# Substitutions in a nanobody against a Rotaria ubiquitin-like domain-containing protein

The target was a ubiquitin-like domain-containing protein from Rotaria.

Target sequence, possibly a single domain of the protein: MTTQEVLVTVKGHARLIEIDTNTVTMDSICRQIKIAVGLDDDTPTLIEIYNAKWKNFVAFTKIKQLYQERMIHFQLDEVTNLPDLNLLVRKI

Starting nanobody, numbered sequentially along its chain: QVQLQESGGGLVQAGGSLRLSCAASGSVSRLDSMGWYRQAPGKQREFVAISFGVAKGSAGSVKGRFTISRDNAKNTVYLQMNSLEPEDTAVYYCNVRKDDTKYWGQGTQVTVSA

Modelled complex:
Amino acid sequence: MTTQEVLVTVKGHARLIEIDTNTVTMDSICRQIKIAVGLDDDTPTLIEIYNAKWKNFVAFTKIKQLYQERMIHFQLDEVTNLPDLNLLVRKI
Amino acid sequence: QVQLQESGGGLVQAGGSLRLSCAASGSVSRLDSMGWYRQAPGKQREFVAISFGVAKGSAGSVKGRFTISRDNAKNTVYLQMNSLEPEDTAVYYCNVRKDDTKYWGQGTQVTVSA
Repeated sequence: MTTQEVLVTVKGHARLIEIDTNTVTMDSICRQIKIAVGLDDDTPTLIEIYNAKWKNFVAFTKIKQLYQERMIHFQLDEVTNLPDLNLLVRKI
Repeated sequence: QVQLQESGGGLVQAGGSLRLSCAASGSVSRLDSMGWYRQAPGKQREFVAISFGVAKGSAGSVKGRFTISRDNAKNTVYLQMNSLEPEDTAVYYCNVRKDDTKYWGQGTQVTVSA
């Protein structure tokens, strides 16, 4: 069993969580993050990952982003309730 | 498909404990997530707790009081409910996910008296 400790910030409050890295897919990682912060694994959530080169959070859209940082830091953003809720709106 | 059997509900005084069980049967190879939701009278069904692989978590309203656990050999999920409050009164539903399909149990009544 392989797990990794990562930092997750929600509404400005950071916490450490462990994620299982045996299956490294976007779906598996995102669902684990949601569960660890007390959300249903189907809750629409915008997840960002800190990029140290740009000193900013960027959308978490590719697994390779997990390997580009020494310290992994996710942030969960608000999801807006728009008609046709297939869209997510990020704060910039 | 997947059939779910909940048990363990009942009447309990505030401050008490109950343990819910849900056994899955049928096409149960490689169940994905297993969890618990609840619905109080006049309210929408709400998330309570979920187990996915090694990850498990619960809604903020029950965090610290309710604990989910899972026995994969028996395809059974448990909800240990401690420090029960009247606000926890609801029908509790077991839920499992397989191949992006969610299956629901019939529910078990939990009633917490003051």

All structures and outcomes here came from computation, and none was measured experimentally.

1. Introducing S33->D into the binder's CDR1 sharply lowered its predicted affinity. The serine had only grazed target R31 and D41, and the mutant could not be placed reliably on the target. A larger, charged side chain may have been hard to accommodate beside these opposite charges, since attracting one means repelling the other. The starting design remained the running best.

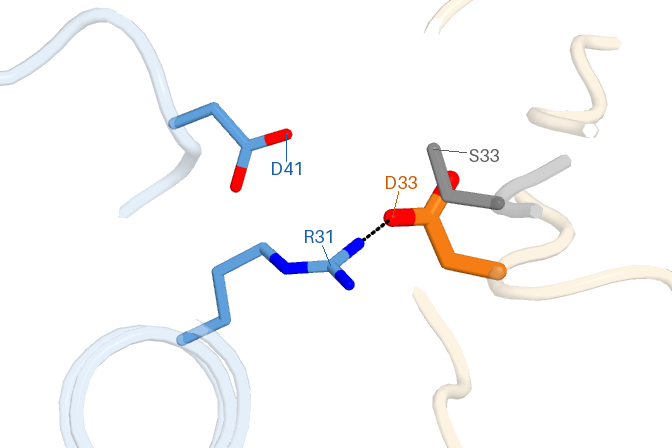
S33->D near target R31 and D41, with the old side chain gray, the new one orange and target residues blue. Here and below, any dashes link polar atoms that lie close in one sampled model; a bond that most other predictions lack is treated as absent in the text.

2. With K102->R installed in CDR3, the nanobody was predicted to be an equivalent binder. The lysine had formed a salt bridge with target D42, while the arginine lay against D42 and paired with D41 as well. Either positive side chain appeared to suit this acidic loop, and the added contacts brought no clear benefit. K102 was kept.

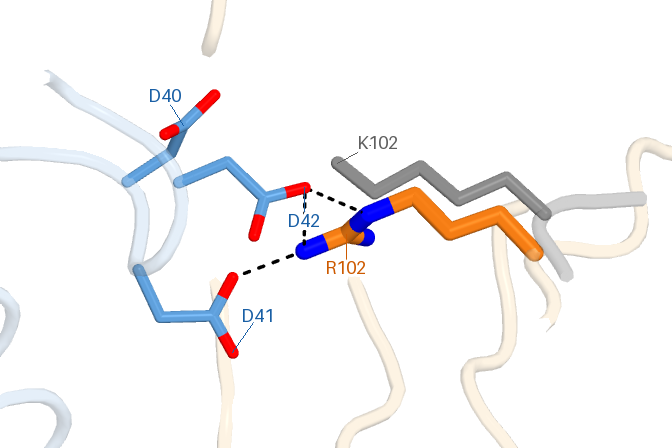
K102->R beside target D40, D41 and D42.

3. The G53->L mutant was expected to bind more avidly than the running best. This CDR2 glycine had made no lasting contact, whereas leucine rested against target D20 and N22, plausibly covering unused surface. The binder also shifted. Its R30 gained a hydrogen bond to the backbone of target N22 and its D32 approached target T23 and D27, while its Y37 lost a hydrogen bond to target D40. L53 was carried forward.

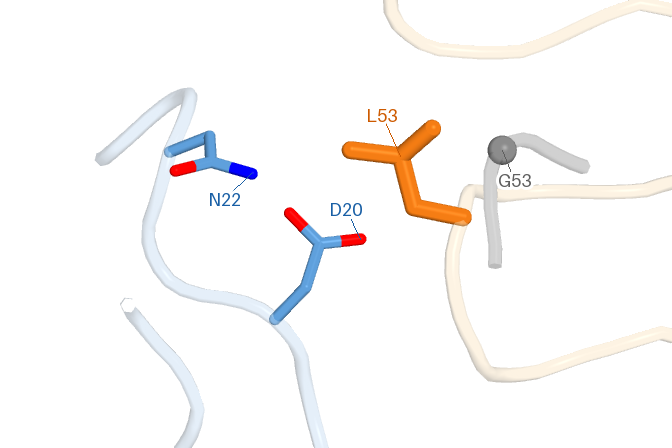
G53->L with target D20 and N22.

4. The binder bearing A59->M was modelled as engaging the target far less tightly than the running best. Alanine and methionine alike only brushed target D40 from this CDR2 position, so the local contacts did not explain the drop. Elsewhere, binder R30 lost its hydrogen bond to target N22 and binder D100 left target T25, suggesting that the longer side chain acted indirectly. A59 stayed.

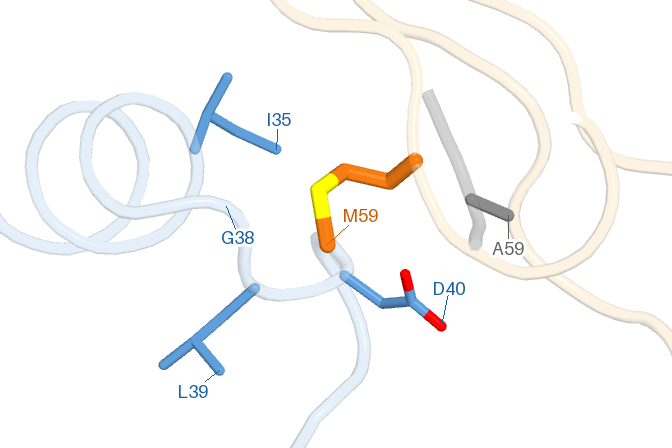
A59->M near target I35, G38, L39 and D40.

5. R30->E, in CDR1, greatly weakened predicted binding. The arginine had lain against target N22 and hydrogen-bonded to its backbone, but the mutant gave no dependable model of the complex. Glutamate cannot donate such a bond, and its negative charge may have been unwelcome near a stretch of the target that includes D20. The substitution was dropped.

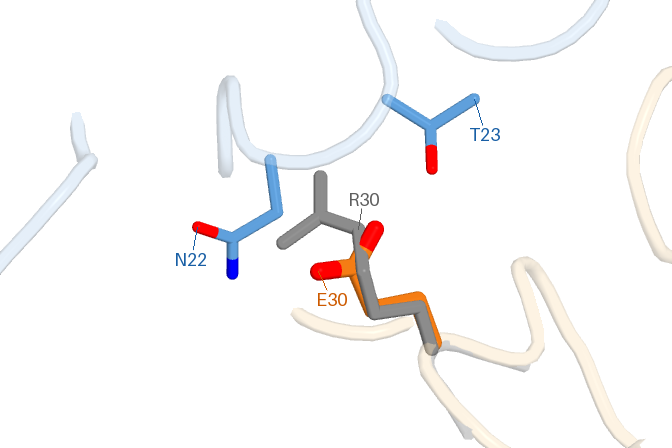
R30->E overlaid on the earlier design's pose, with target N22 and T23.

6. Introducing F52->W into CDR2 lowered the computed affinity by a large margin. Phenylalanine had rested on target R31, Q32 and I35, where a helix offers nonpolar side-chain surface to a flat ring. With tryptophan, the binder's placement became uncertain. The fused rings were probably too bulky for that surface, and F52 was retained.

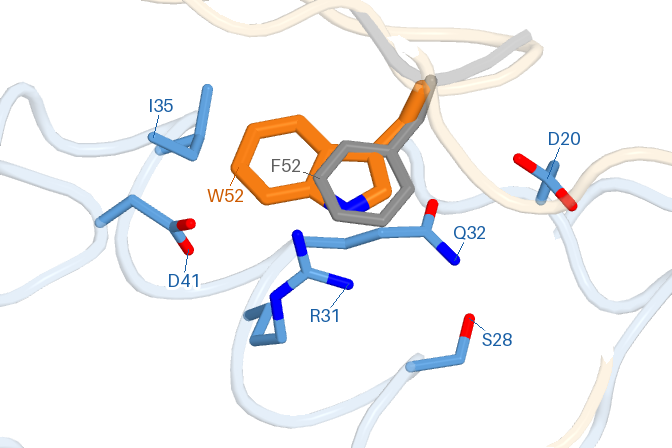
F52->W overlaid on the earlier design's pose, with target S28, R31, Q32 and I35.

7. With D32->F installed in CDR1, the nanobody was predicted to be a much inferior binder. Despite lying near the like-charged target D27, the aspartate had formed a salt bridge with target R31, hydrogen-bonded to S28 and touched T23. No reliable complex emerged for the mutant. A bulky nonpolar ring can supply neither polar interaction, which may explain the loss. D32 stayed.

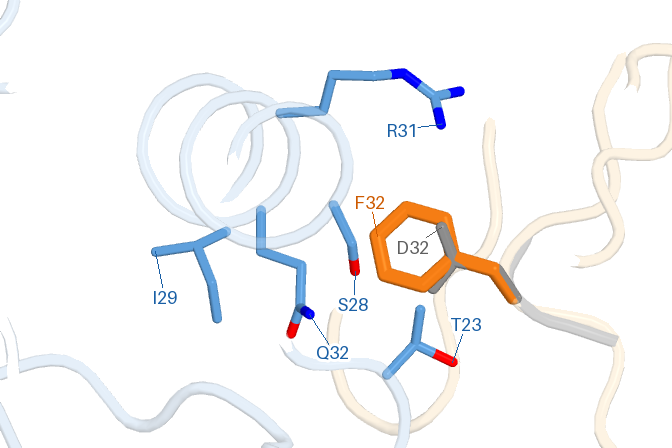
D32->F overlaid on the earlier design's pose, with target T23, S28, R31 and Q32.

8. The R30->I mutant was expected to bind far less avidly than the running best. Where arginine had reached the backbone of target N22, isoleucine left the binder without a trustworthy placement. An acidic and a hydrophobic replacement had now both fared badly, suggesting that the position needed arginine's reach, charge or hydrogen-bond donors. R30 was kept.

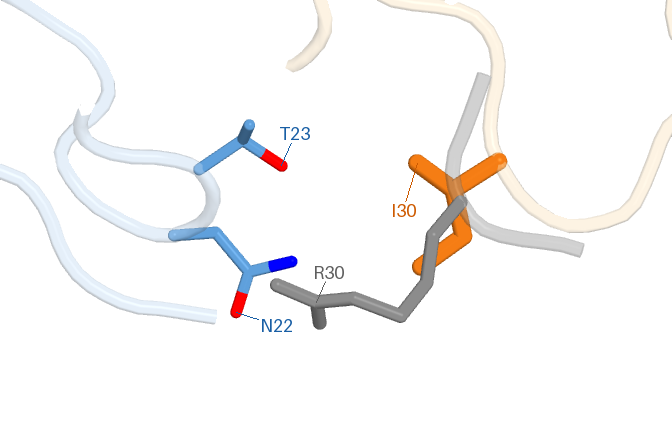
R30->I beside target N22 and T23.

9. The binder bearing S33->R was predicted to engage the target much less tightly. In the running best, the serine hydrogen-bonded to target R31, whereas the mutant's contacts could not be established. Arginine would bring both bulk and a like charge to that spot, so crowding and repulsion were each plausible causes. The serine remained.

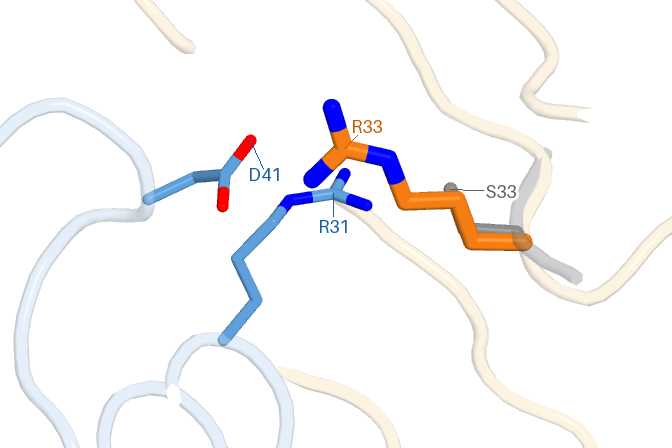
S33->R overlaid on the earlier design's pose, with target R31 and D41.

10. F52->Y left computed binding essentially unchanged. Tyrosine preserved the ring's contacts with target R31, Q32 and I35 and added a hydrogen bond to S28. The binder shifted, gaining hydrogen bonds to target D40 and D41 but losing the one to N22. The helix therefore seemed to accept a single ring with or without a hydroxyl. F52 was kept.

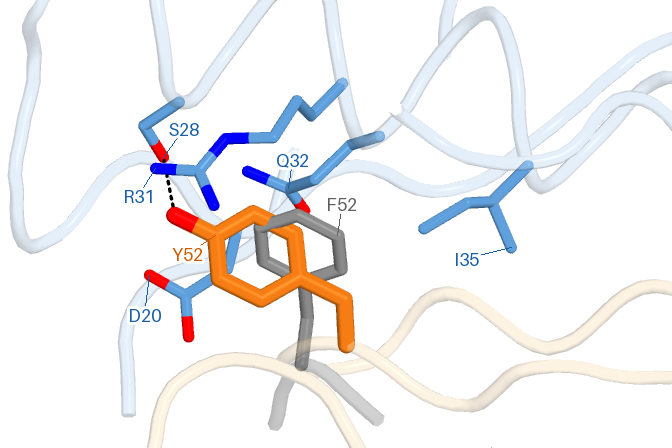
F52->Y with target D20, S28, R31, Q32 and I35.

11. Introducing S33->D, this time into the binder carrying L53, again lowered predicted affinity steeply. Aspartate replaced the serine's hydrogen bond to target R31 with a salt bridge, but the binder moved, and its R30 and F47 lost contacts with target N22 and D41, respectively. An attractive charge pair apparently could not make up for the wider disturbance. The running best stood.

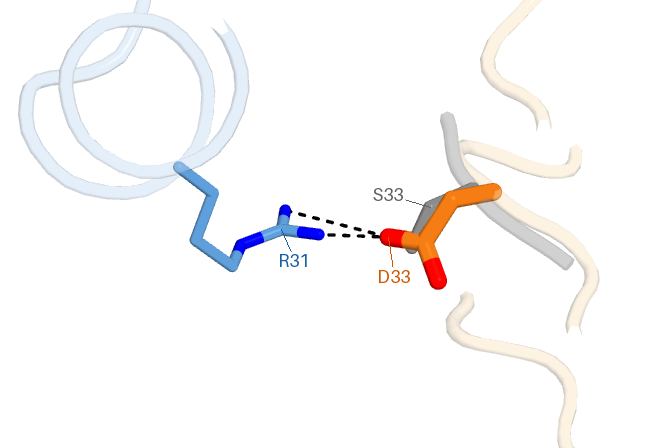
S33->D beside target R31.

12. With V54->F installed in CDR2, the nanobody was modelled as a comparable binder. Valine had touched target E18, while phenylalanine lay against M1 and D20 in a shifted complex. Binder Y37 gained a hydrogen bond to target D40 as binder R30 lost its bond to target N22. The larger side chain seemed only to exchange one set of contacts for another, and it was not adopted.

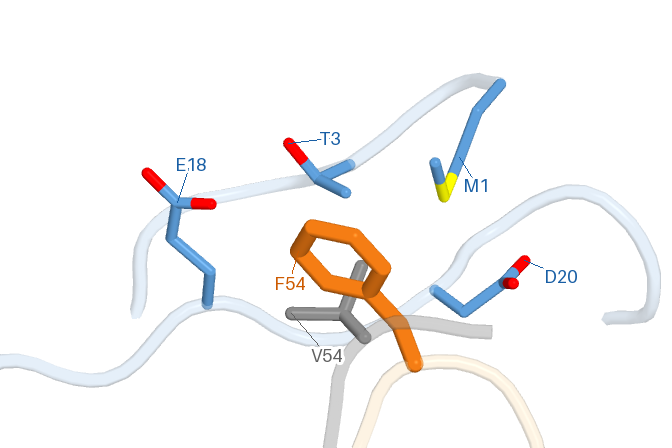
V54->F with target M1, T3, E18 and D20.

13. The D32->N mutant was predicted to bind much less avidly than the running best. Aspartate had bonded with target S28 and R31, and the mutant yielded no credible bound arrangement. Asparagine has nearly the same shape and can still form hydrogen bonds, so this comparison pointed to the negative charge more directly than the phenylalanine mutant had. D32 was retained.

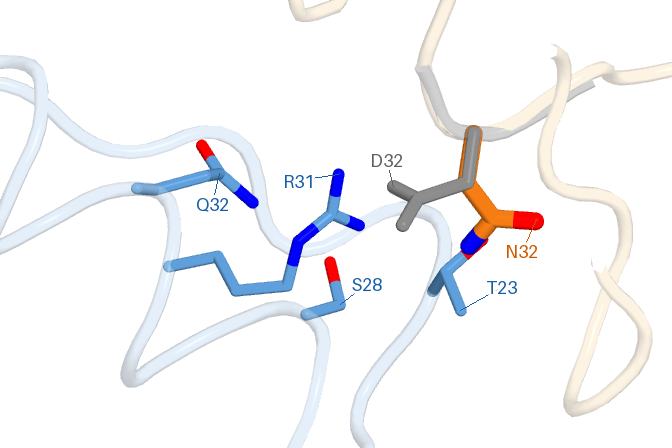
D32->N overlaid on the earlier design's pose, with target T23, S28, R31 and Q32.

14. The binder bearing I50->S in CDR2 was expected to engage the target about as tightly as the running best. Serine still touched target I35, as isoleucine had. The binder resettled, with its S33 and Y37 gaining hydrogen bonds to target D41 and D40 while contacts with N22 and T23 were lost. A large hydrophobic side chain thus appeared dispensable here, though serine was not carried forward.

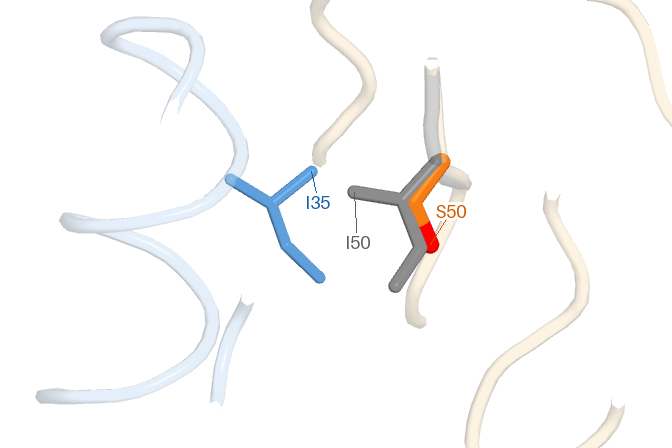
I50->S beside target I35, with the old binder overlaid on the new pose.

15. I50->G strengthened predicted binding. Glycine gave up most of isoleucine's contact with target I35, and the binder shifted so that its S33 and Y37 bonded to target D41 and D40, while its D32 moved away from the like-charged target D27. Removing the side chain may have let the surfaces settle together more comfortably. However, serine had produced similar changes, so the contacts alone did not explain glycine's advantage. G50 joined L53 in the running best.

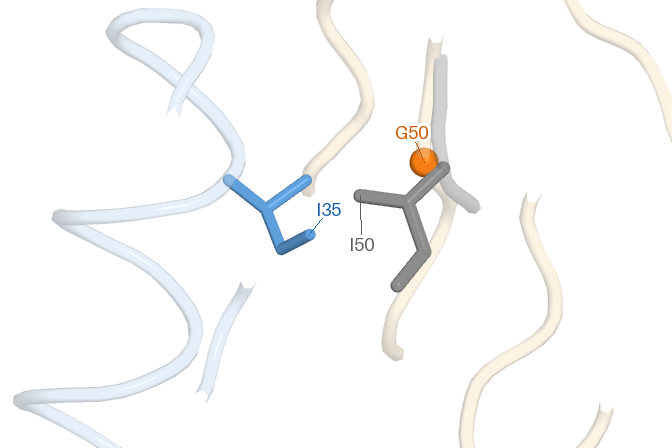
I50->G beside target I35, with the old binder overlaid on the new pose.

16. Introducing R97->Y into CDR3 lowered the modelled affinity. Arginine had formed salt bridges with target D41 and D42 while lying against the like-charged R31. Tyrosine kept the contact with target R31 but lost the bridges, and binder S33 lost its hydrogen bond to target D41. Pairing with the acidic loop seemed to matter more than relief from repulsion, and the substitution was discarded.

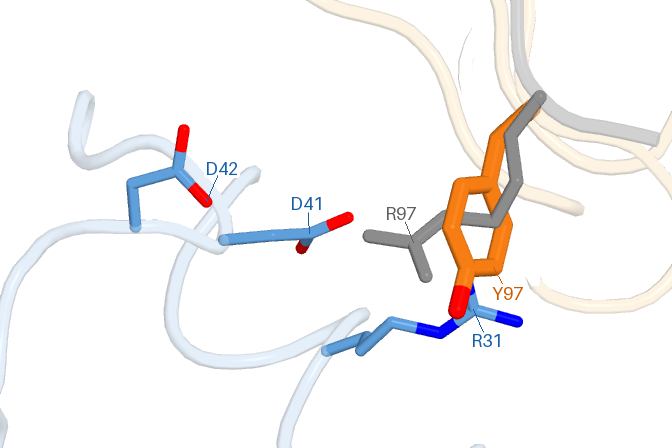
R97->Y with target R31, D41 and D42.

17. With S51->N installed in CDR2, the nanobody was predicted to be an inferior binder. Neither residue made more than glancing contact with target I35. Elsewhere, binder F47 gained contact with that isoleucine and binder K63 moved away from target R15, but binder S33 lost its hydrogen bond to target R31. The larger side chain may have unsettled its neighbours. S51 stayed.

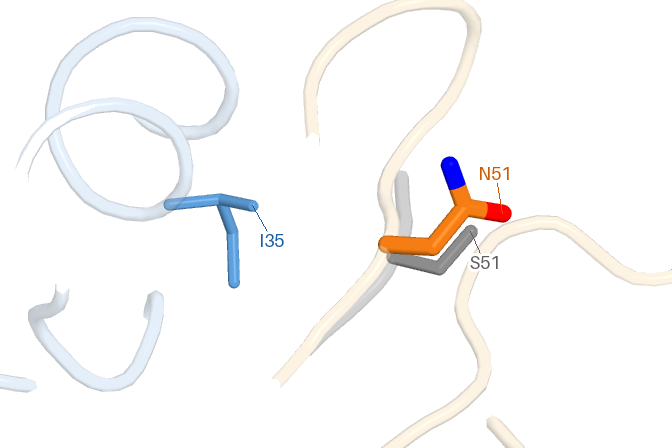
S51->N near target I35.

18. The R97->K mutant was expected to bind more avidly than the running best. Lysine kept the salt bridges to target D41 and D42, added one to D40, and no longer pressed against R31. Binder R30 also gained a salt bridge with target D20. The more compact charged group probably served the acidic loop while avoiding the repulsion that arginine had faced. K97 was carried forward.

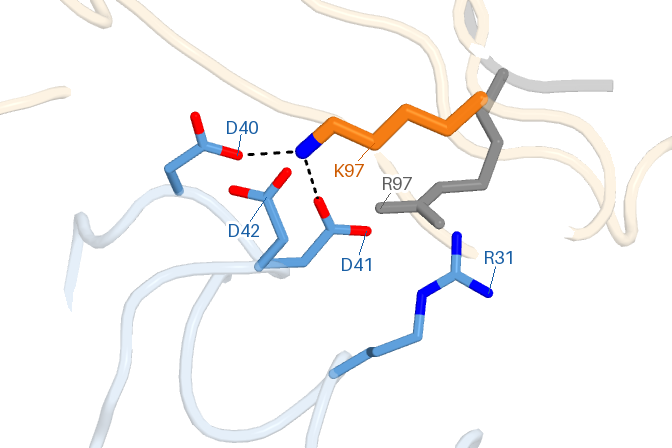
R97->K with target R31, D40, D41 and D42.

19. The binder bearing S58->Y was computed to engage the target about as tightly as the running best. Serine and tyrosine both merely skimmed target G38. This CDR2 position seemed to lie at the rim of the interface, where an added ring found nothing to rest on. S58 was kept.

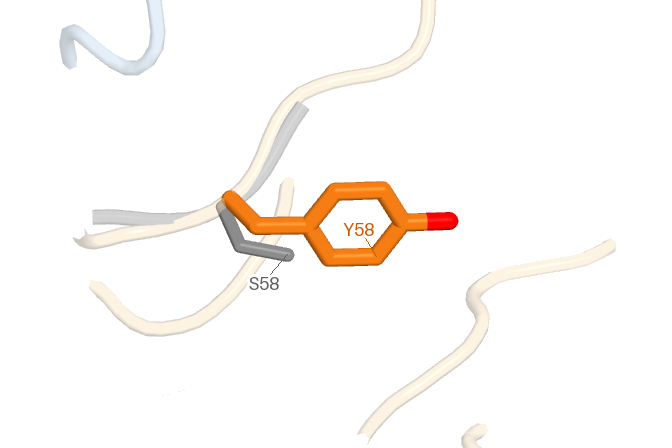
S58->Y, with no target residue near enough to be drawn.

The best design overall combined I50->G, G53->L and R97->K. It was predicted to bind far better than the starting nanobody, and its interface was modelled with confidence.

Final sequence: QVQLQESGGGLVQAGGSLRLSCAASGSVSRLDSMGWYRQAPGKQREFVAGSFLVAKGSAGSVKGRFTISRDNAKNTVYLQMNSLEPEDTAVYYCNVKKDDTKYWGQGTQVTVSA

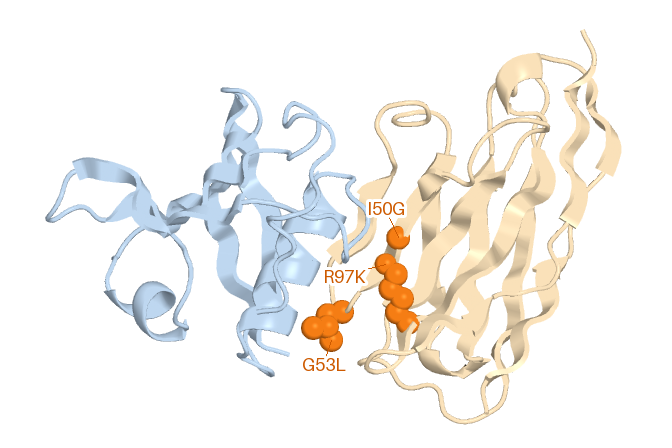
The whole final complex, with the target pale blue, the binder pale orange and the side chains that differ from the start as orange spheres.

At the target's acidic loop, D40 to D42, the predictions favored positive charges and hydrogen-bond donors. Lysine did best at binder position 97, reaching the loop while staying clear of target R31, and either lysine or arginine served at 102. Framework residues Y37 and F47 supported this contact. Binder position 33 favored a small, neutral serine, bonded to target R31 and D41.

Along the target helix from S28 to I35, the models favored a single aromatic ring at binder position 52, accompanied by A55, and glycine at 50. Leucine at binder position 53 covered target D20 and Q32 in the final complex, and valine or phenylalanine at 54 lay against target M1 and D20. In CDR1, the preferred residues were R30, which ended up paired with target D20, and D32, although the latter was not among the final contacts.

The predictions argued against removing the binder's charges at 30, 32 or 97, placing either charge at 33, and enlarging 52 to tryptophan, 51 to asparagine or 59 to methionine. They favored matching charge and size to the local target surface, and an extra contact alone was often not enough to improve predicted binding.